# Fitting a minibinder to a secreted Aequorivita protein

How can a binder cover exposed hydrocarbon while accommodating the polar groups around it? This site on a secreted protein from Aequorivita poses that problem: its helices and loops mix leucine, valine and proline with hydroxyls, amides and charges.

Target sequence: MKTIKTISFAFIIAFFSTSLAAQEFQVPQNVTLQNESDFKNYESDVVNAVTWLENTPVNQQSAKRKEVNTFLLQWMTGTPTISIDLGEFQTGLTADNPDLLVMYLAGWSKFAIENPAEKDNKLMCNLAAVKSVLNLYSNNLGKGISKNKKIEKLLKMDESKLQAYVQKEIK

Starting 64-residue minibinder: ERKFEGYIERGDDGKKFRFTIKVDDIEFYFEFVYPKKDDDDDDDEERLEKIAEKYMEQIKKLLS

Co-folded model of the target and the binder:
């Protein structure tokens, strides 16, 4: 009689936790984004949509991912309260992988919503977006996301090196 | 089959660009900041157009 029962309980909890968030998000229907309060009203849906993107393989549920991307792109491009920078630095990370472009915008937006005092802190916002891209890349490389040499370089950096690199790139 | 229309605009200050994509009856528009070094270079304008075209292409793939 071995310790099999303890191992089974731990597996059930961990497995249950990782799949729950990906299944629960439903894209809002009949979205209207005409004024600042409309955008505010959807902020929790935006955070949940971003969380769904983070936890869902890019090569699965393609129809739902398209709906999530459409909702997020409507919100993120129209919002009056968040200004997201896109340029050569961001292009270098996302150019061959459209899901990484969405993830950059989504990671920035989620950070800004969850940390409103930091929404104008360009370094912290870019750093959050970069981390979101690195995580999605690592989880999906060769499974819907193509190899990117810049991302591979960033993945070798610890937190302090990554922050210094991002600071230099956004100047 | 979805209908895509798109165009690129340069802001009057030369530091921001907007591109607009229309998919069916929904418009998406992006503003981005040009990461400026030298603002008198013809290469800068060509580079900016290529960056904007790449973003438009990526958004088209995401929405199609």
């Amino acid at each position: 009689m071995k310790t099999i029962k303890t191992i089974s309980f731990a597996f059930i909890i961990a497995f249950f936790s990782t799949s729950l968030a990906a299944q629960e998000f439903q894209v809002p229907q009949n979205v209207t984004l005409q004024n600042e309060s409309d955008f505010k009203n959807y902020e929790s849906d935006v955070v949940n949509a971003v969380t769904w993107l983070e936890n869902t393989p890019v090569n699965q549920q393609s129809a739902k991912r398209k709906e999530v991307n459409t909702f997020l792109l409507q919100w993120m491009t129209g919002t009056p309260t968040i200004s997201i920078d896109l340029g050569e630095f961001q292009t270098g990370l996302t150019a061959d992988n459209p899901d990484l472009l969405v993830m950059y915008l989504a990671g920035w937006s989620k950070f800004a919503i969850e940390n409103p005092a930091e929404k104008d802190n360009k370094l912290m916002c870019n750093l959050a977006a970069v981390k979101s891209v690195l995580n999605l890349y690592s989880n999906n490389l060769g499974k819907g996301i193509s190899k990117n040499k810049k991302i591979e370089k960033l993945l070798k950096m610890d937190e302090s090196k990554l922050q210094a690199y991002v600071q230099k790139e956004i100047k | 089959e979805r209908k895509f229309e798109g165009y690129i605009e340069r802001g009057d200050d030369g530091k921001k660009f907007r591109f607009t994509i229309k998919v069916d009856d929904i418009e998406f528009y992006f503003e981005f900041v040009y990461p400026k070094k030298d603002d008198d270079d013809d290469d800068d304008e060509e580079r900016l157009e290529k960056i904007a075209e790449k973003y438009m292409e990526q958004i088209k793939k995401l929405l199609s």

All structures and outcomes here are computed, not measured, with each effect judged by comparing predicted interfaces. Each round alters the working design, meaning the best binder so far, and changes carry forward only when they improve on it.

## Round 1: F28H+L62I

Would F28H+L62I make a stronger or a weaker candidate for binding? Neither; it is predicted to be equivalent.

On the binder's third strand, F28 rests against target L73 and Q74, whereas histidine only grazes Q74 and T77. On the binder's helix, I62 keeps leucine's contacts with target P98 and V102 and adds N69 and L73. Loss and gain may cancel, and the starting design stays.

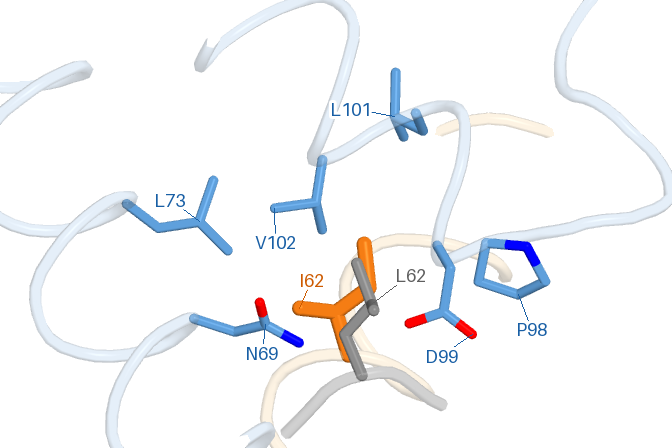
L62I is shown beside target N69, L73, P98 and V102, with the old side chain gray, the new one orange and target residues blue. Only one of the repeated predictions is pictured each time, with dashes for its possible hydrogen bonds; the text follows the consensus of the predictions, so the two can differ.

## Round 2: Y34F+S64T

Is Y34F+S64T an improvement or a regression in predicted binding? An improvement, and both changes carry forward.

Binder loop residue Y34 has no stable contact, but phenylalanine settles against target G87 and E88, perhaps because a ring without a hydroxyl is easier to bury. T64 retains serine's backbone hydrogen bond to target K66. Elsewhere, binder K54 meets target A95 and the L62 backbone bonds to target N69, although binder R47 and I59 lose packing. Neither change can be credited alone.

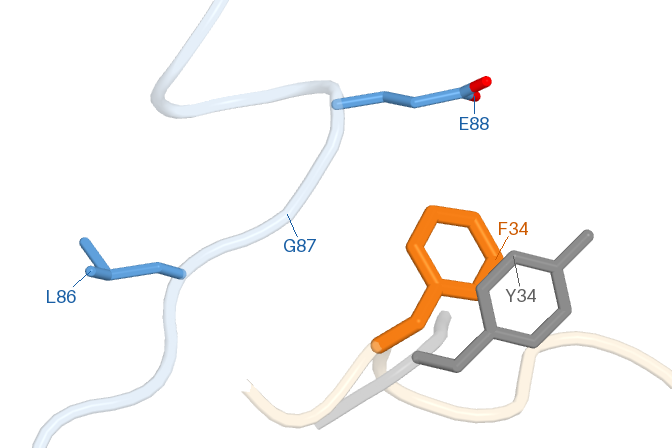
Y34F is shown with target L86, G87 and E88.

## Round 3: Y55F+I59V

Consider Y55F+I59V. Does it raise, lower or preserve modelled binding? It preserves it.

Binder helix residue Y55 hydrogen-bonds to target G87 and T91. Phenylalanine gives up those bonds but still lies against target L86 and L101, suggesting that the hydroxyl is dispensable. Binder I59 only brushes target L73 and L101, so valine has little to lose.

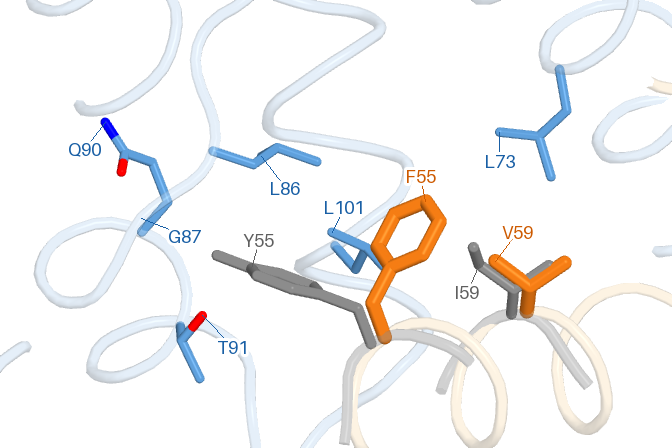
Y55F+I59V is shown with target L73, L86, G87, T91 and L101.

## Round 4: V33I+Y55D

Should V33I+Y55D bind more strongly or more weakly? Neither, according to the prediction.

D55 keeps packing and hydrogen bonding with target T91 but loses the ring's contacts with L86 and L101. On the binder's third strand, I33 forms a backbone-to-backbone hydrogen bond with target L86, which valine only skims. That bond may offset the missing ring.

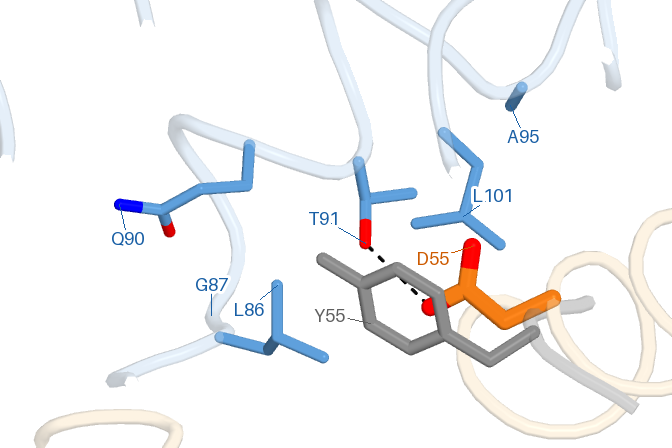
Y55D is shown with target L86, T91 and L101.

## Round 5: V33L+Y55Q

Does V33L+Y55Q improve on the working design or fall behind it? Neither; its computed binding is on par.

Q55 hardly reaches target T91 and L101, and binder helix residues I51, K54 and Q58 also lose contacts. L33, like isoleucine, makes a backbone bond to target L86. Again, the strand may compensate for a looser helix.

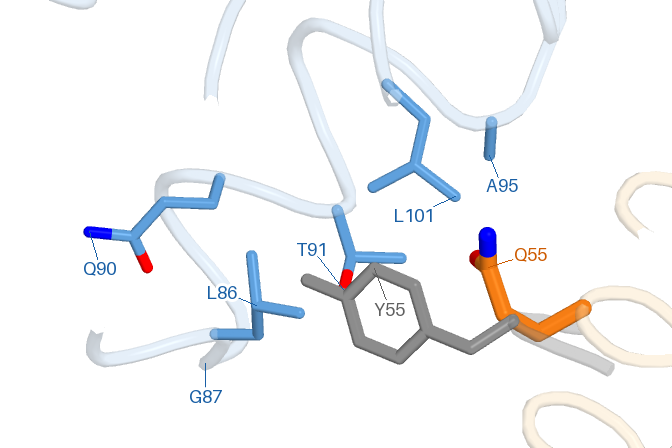
Y55Q is shown with target L86, T91 and L101.

## Round 6: F32D+F34E

Does F32D+F34E raise, lower or preserve predicted binding? It lowers it.

On the binder's strand, F32D exchanges packing against target L86 for a hydrogen bond to the G87 backbone. F34E abandons the ring's contacts with target G87 and E88. Removing both rings probably leaves this patch poorly covered, and the added negative charge may be unwelcome near target E88.

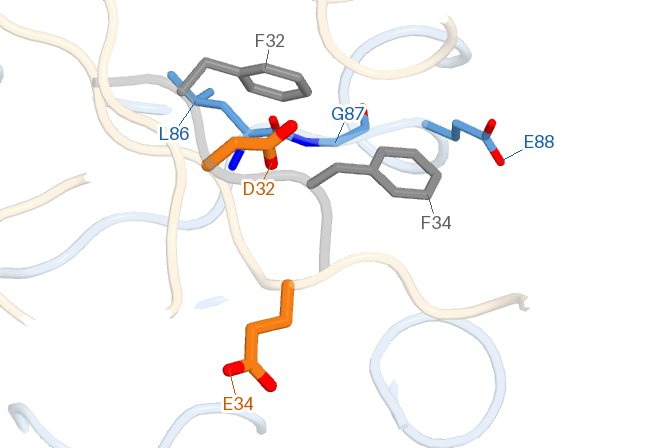
F32D+F34E is shown with target L86, G87 and E88.

## Round 7: I26Q+L63W

Would I26Q+L63W be a stronger or a weaker candidate? Weaker, the prediction suggests.

Binder strand residue I26 leans on target Q74, and glutamine substitutes a hydrogen bond. In the binder's helix, L63 fits against target N69, T70 and L73, whereas tryptophan bonds to T70 and retains packing only with L73. Binder L62 also loses its bond to target N69. Surface hydrogen bonds compete with water and may not repay the lost packing.

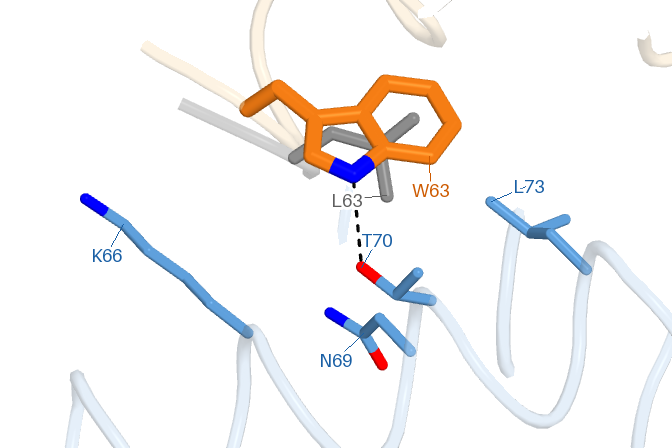
L63W is shown with target N69, T70 and L73.

## Round 8: E1K+L62K

In modelled binding, is E1K+L62K an improvement or a regression? A regression.

Binder position 1 makes no lasting contact either way. K62 keeps leucine's contacts with target N69, P98 and V102 and adds a salt bridge to D99, so the contacts alone do not explain the decline. One possibility is the cost of stripping water from lysine beside a nonpolar patch.

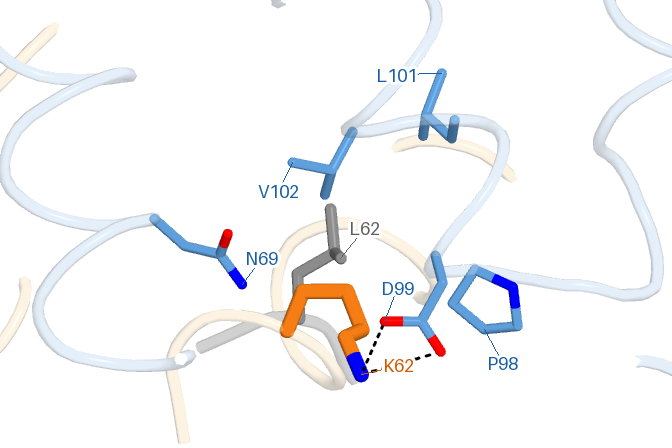
L62K is shown with target N69, P98, D99 and V102.

## Round 9: Y55R+L62G

Consider Y55R+L62G. Is binding expected to rise, fall or hold? To fall.

R55 retains only target T91 from tyrosine's partners. G62 keeps the backbone bond to target N69 but has no side chain to cover P98 and V102, and glycine tends to destabilize helices. Since earlier rounds tolerate losing the ring at 55, glycine is the likelier cause, though it is not tested alone.

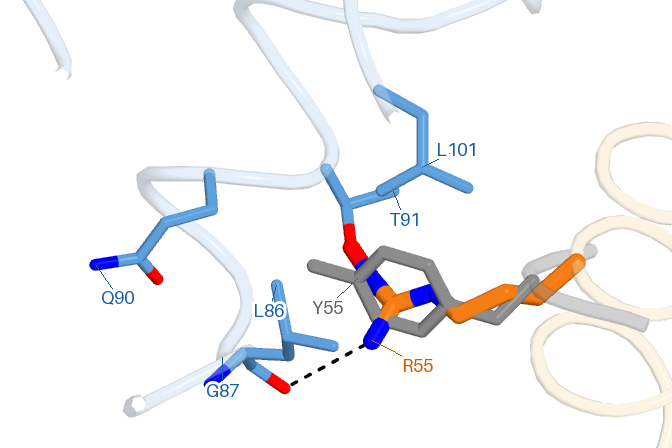
Y55R is shown with target L86, T91 and L101.

## Round 10: R2K+L63I

Is R2K+L63I a stronger or a weaker candidate? Neither; predicted binding seems equivalent.

In a binder loop, R2K removes a hydrogen bond to target T70. I63 still touches target N69 and T70 but lets go of L73, while binder L62 gains packing against target N69. An aliphatic side chain of leucine's size appears adequate at 63.

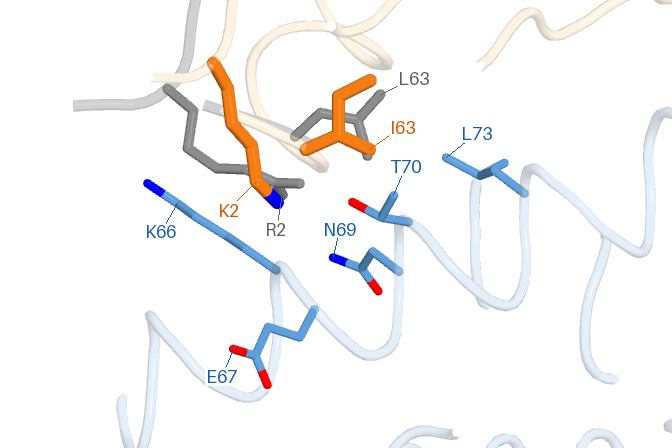
R2K+L63I is shown with target N69, T70 and L73.

## Round 11: I26Y+K36D

Is I26Y+K36D a step forward or back for computed binding? A step back.

Y26 lies against target Q74 as isoleucine does, and the loop change K36D loses only a glancing contact with target K171. Farther away, binder I51 and K54 stop packing against target E88 and A95, respectively. The larger ring or reversed charge may shift how the binder sits, but the local contacts do not settle it.

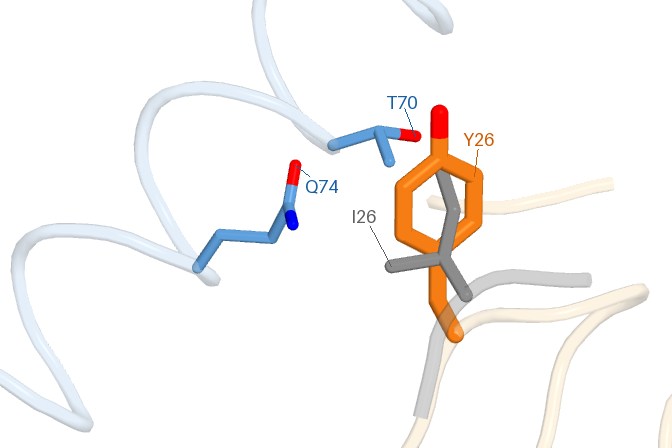
I26Y is shown with target T70 and Q74.

## Round 12: F28S+F34V

Does F28S+F34V raise, lower or preserve expected affinity? It lowers it.

Serine leaves only faint contacts with target Q74 and T77, where F28 covers target L73 and Q74. Valine fails to replace F34 against target G87 and E88. Both side chains are probably too short, and no new contact compensates.

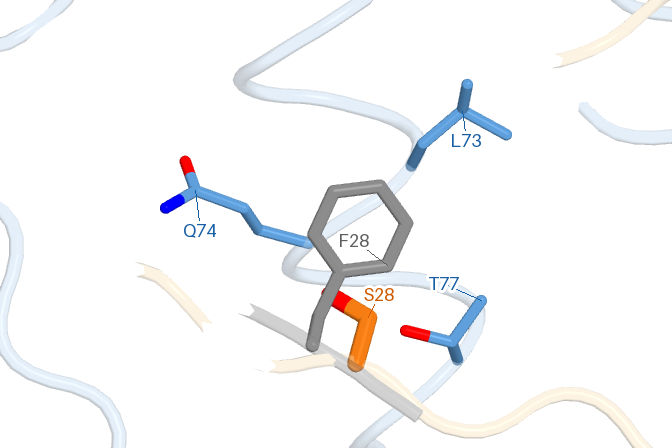
F28S is shown with target L73, Q74 and T77.

## Round 13: R2A+I26Q

Would R2A+I26Q bind more strongly or more weakly? More weakly, by prediction.

A2 cannot make arginine's hydrogen bond to target T70, and Q26 merely brushes target T70 and Q74. Binder L62 and L63 also lose contacts with target N69. Round 10 tolerates losing the bond from position 2, so suspicion falls on the loss of isoleucine's packing.

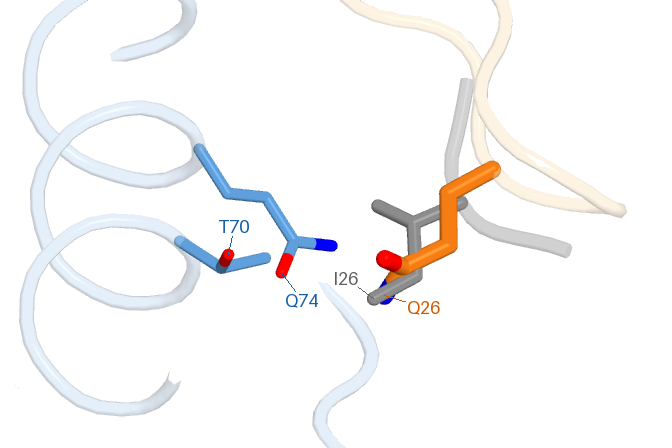
I26Q is shown with target T70 and Q74.

## Round 14: F32D+Q58N

Is F32D+Q58N an improvement or a regression? A predicted improvement, and both changes join the working design.

D32 gives up the ring's packing on target L86, but touches target I84 and pairs its backbone with that of L86. Binder F34 also gains a backbone bond to that leucine, and binder F30 packs against it. In the helix, the shorter N58 moves its hydrogen bond from the backbone of target T94 to that of A95, keeping P98 and releasing L101.

F32D also appears in the losing pair of round 6. Its value may depend on keeping F34, or the gain may come from N58.

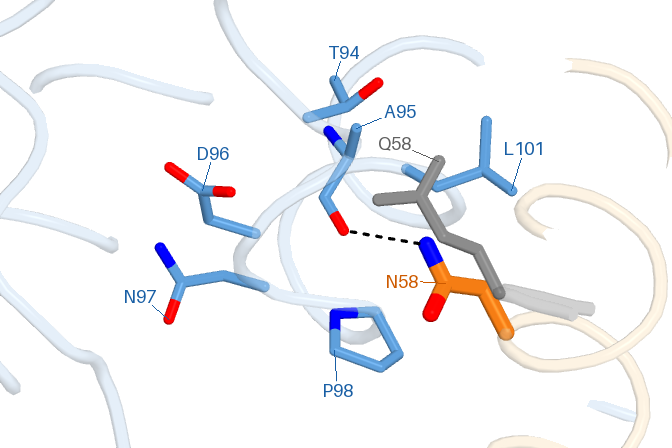
Q58N is shown with target T94, A95, P98 and L101.

## Round 15: L48F+Y55F

Consider L48F+Y55F. Does it raise, lower or preserve modelled binding? It raises it, and both changes are kept.

In the binder's helix, L48 has no regular partner, whereas phenylalanine reaches target E88, whose methylene groups can support a ring. F55 loses tyrosine's contacts with target T91 but stays against L86 and L101. Y55F belongs to a neutral pair in round 3, which hints that F48 supplies the gain, although the backgrounds differ.

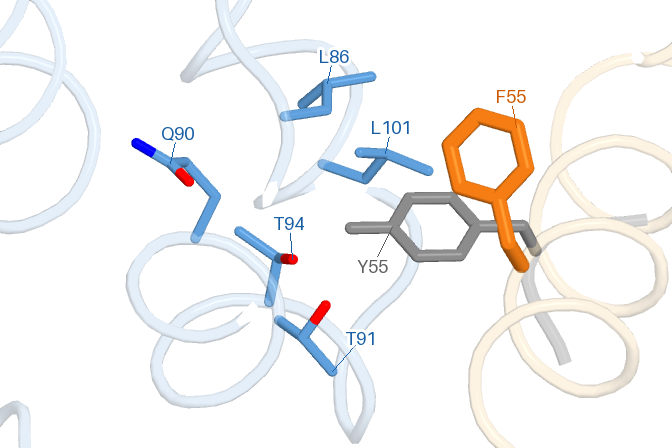
Y55F is shown with target L86, T91 and L101.

## Round 16: I26N+D32F

Would I26N+D32F make a stronger or a weaker candidate? Far weaker, the prediction suggests.

N26 replaces packing against target Q74 with a hydrogen bond. D32 has no persistent contact in the current working design, and restoring phenylalanine restores packing on target L86. However, the backbone bond to that leucine moves from binder F34 to V33, and V33 loses its packing there. Both the polar residue at 26 and the rearranged strand may contribute.

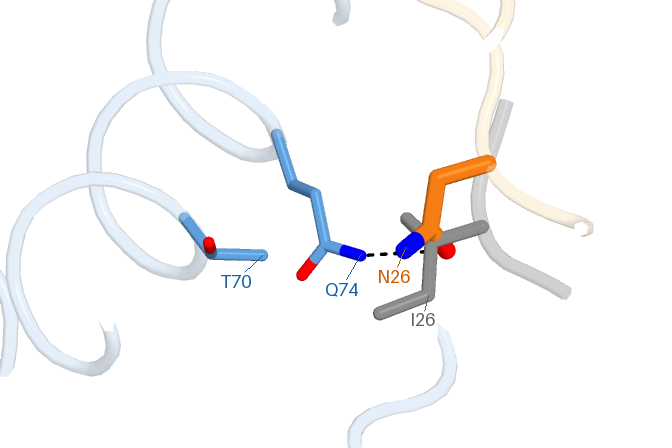
I26N is shown with target T70 and Q74.

## Round 17: F28Y+V33D

For predicted binding, is F28Y+V33D an improvement or a regression? A large regression.

Y28 adds a hydrogen bond to target Q74 but leaves L73, and binder I26 loses its packing. D33 drops valine's contact with target L86, while binder F34 loses both its packing and its backbone bond there. Binder D32 also ends up near the like charge of target D85. The pair seems to disturb both ends of the strand.

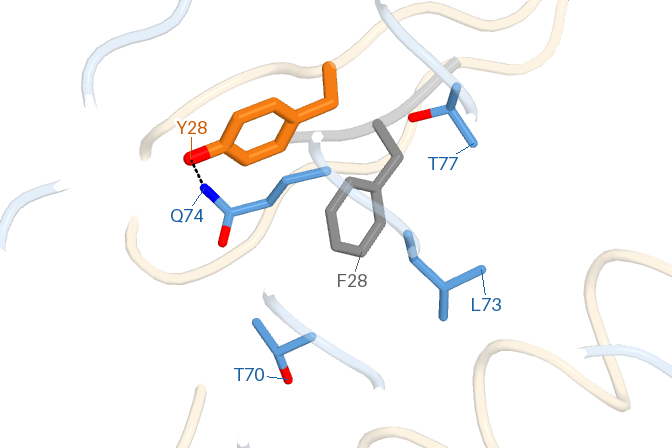
F28Y is shown with target L73, Q74 and T77.

## Round 18: R2A+K61S

Does R2A+K61S raise, lower or preserve computed binding? It preserves it.

A2 loses arginine's packing and hydrogen bond with target T70, while S61, in the binder's helix, touches target P98 as lysine does. Neither long, charged side chain appears essential, which strengthens the case against I26Q in round 13.

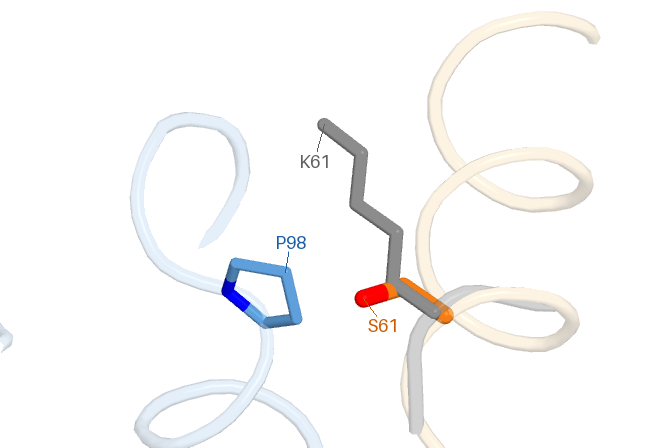
K61S is shown with target P98.

## Round 19: K61E+T64F

Is K61E+T64F a stronger or a weaker candidate? It is predicted to be far weaker.

E61 still touches target P98, and F64 keeps the backbone bond to target K66, so the contacts offer no explanation. Glutamate might be repelled by target D99, or a bulky terminal ring might fit poorly, but the two effects cannot be separated.

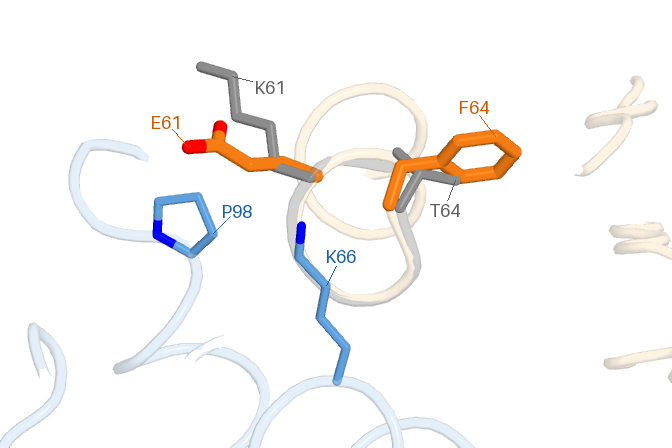
K61E+T64F is shown with target K66 and P98.

## The resulting design

The best design comes from round 15 and carries F32D+Y34F+L48F+Y55F+Q58N+S64T. Its predicted binding is far better than that of the start, and its interface is modelled with confidence.

Final sequence: ERKFEGYIERGDDGKKFRFTIKVDDIEFYFEDVFPKKDDDDDDDEERFEKIAEKFMENIKKLLT

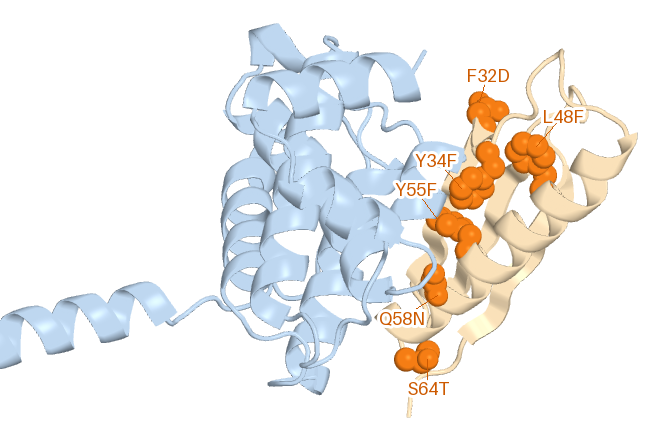
The whole final complex is shown with the target pale blue, the binder pale orange and side chains that differ from the start as orange spheres.

## What does this target want from a binder?

The predictions favor nonpolar packing supported by backbone hydrogen bonds. Because the changes come in pairs, preferences at single positions remain inferences.

Along the binder's strand and adjoining loop, they favor I26 and F28 over the target's L73 and Q74 patch, with the unvaried F30 against target T77. They also favor an aliphatic residue at 33 and phenylalanine at 34 beside target L86, with backbone pairing to that leucine. Aspartate suits 32 when accompanied by F34 and N58.

Along the binder's helix, they favor F48 against target E88, F55 over target L86 and L101, and N58 bonded to the backbone of target A95. Leucine or isoleucine suits 62, over target P98 and V102, and 63, beside target N69 and T70. A small polar residue suits 64. Positions 2 and 55 tolerate several side chains, and 61 accepts serine.

The predictions argue against amides or tyrosine at 26, acids at 33 or 34, shrinking 28 and 34 together, lysine or glycine at 62, tryptophan at 63, and the pairs F28Y+V33D and K61E+T64F. At this site, a new side-chain hydrogen bond or salt bridge is not enough reason to expect tighter binding.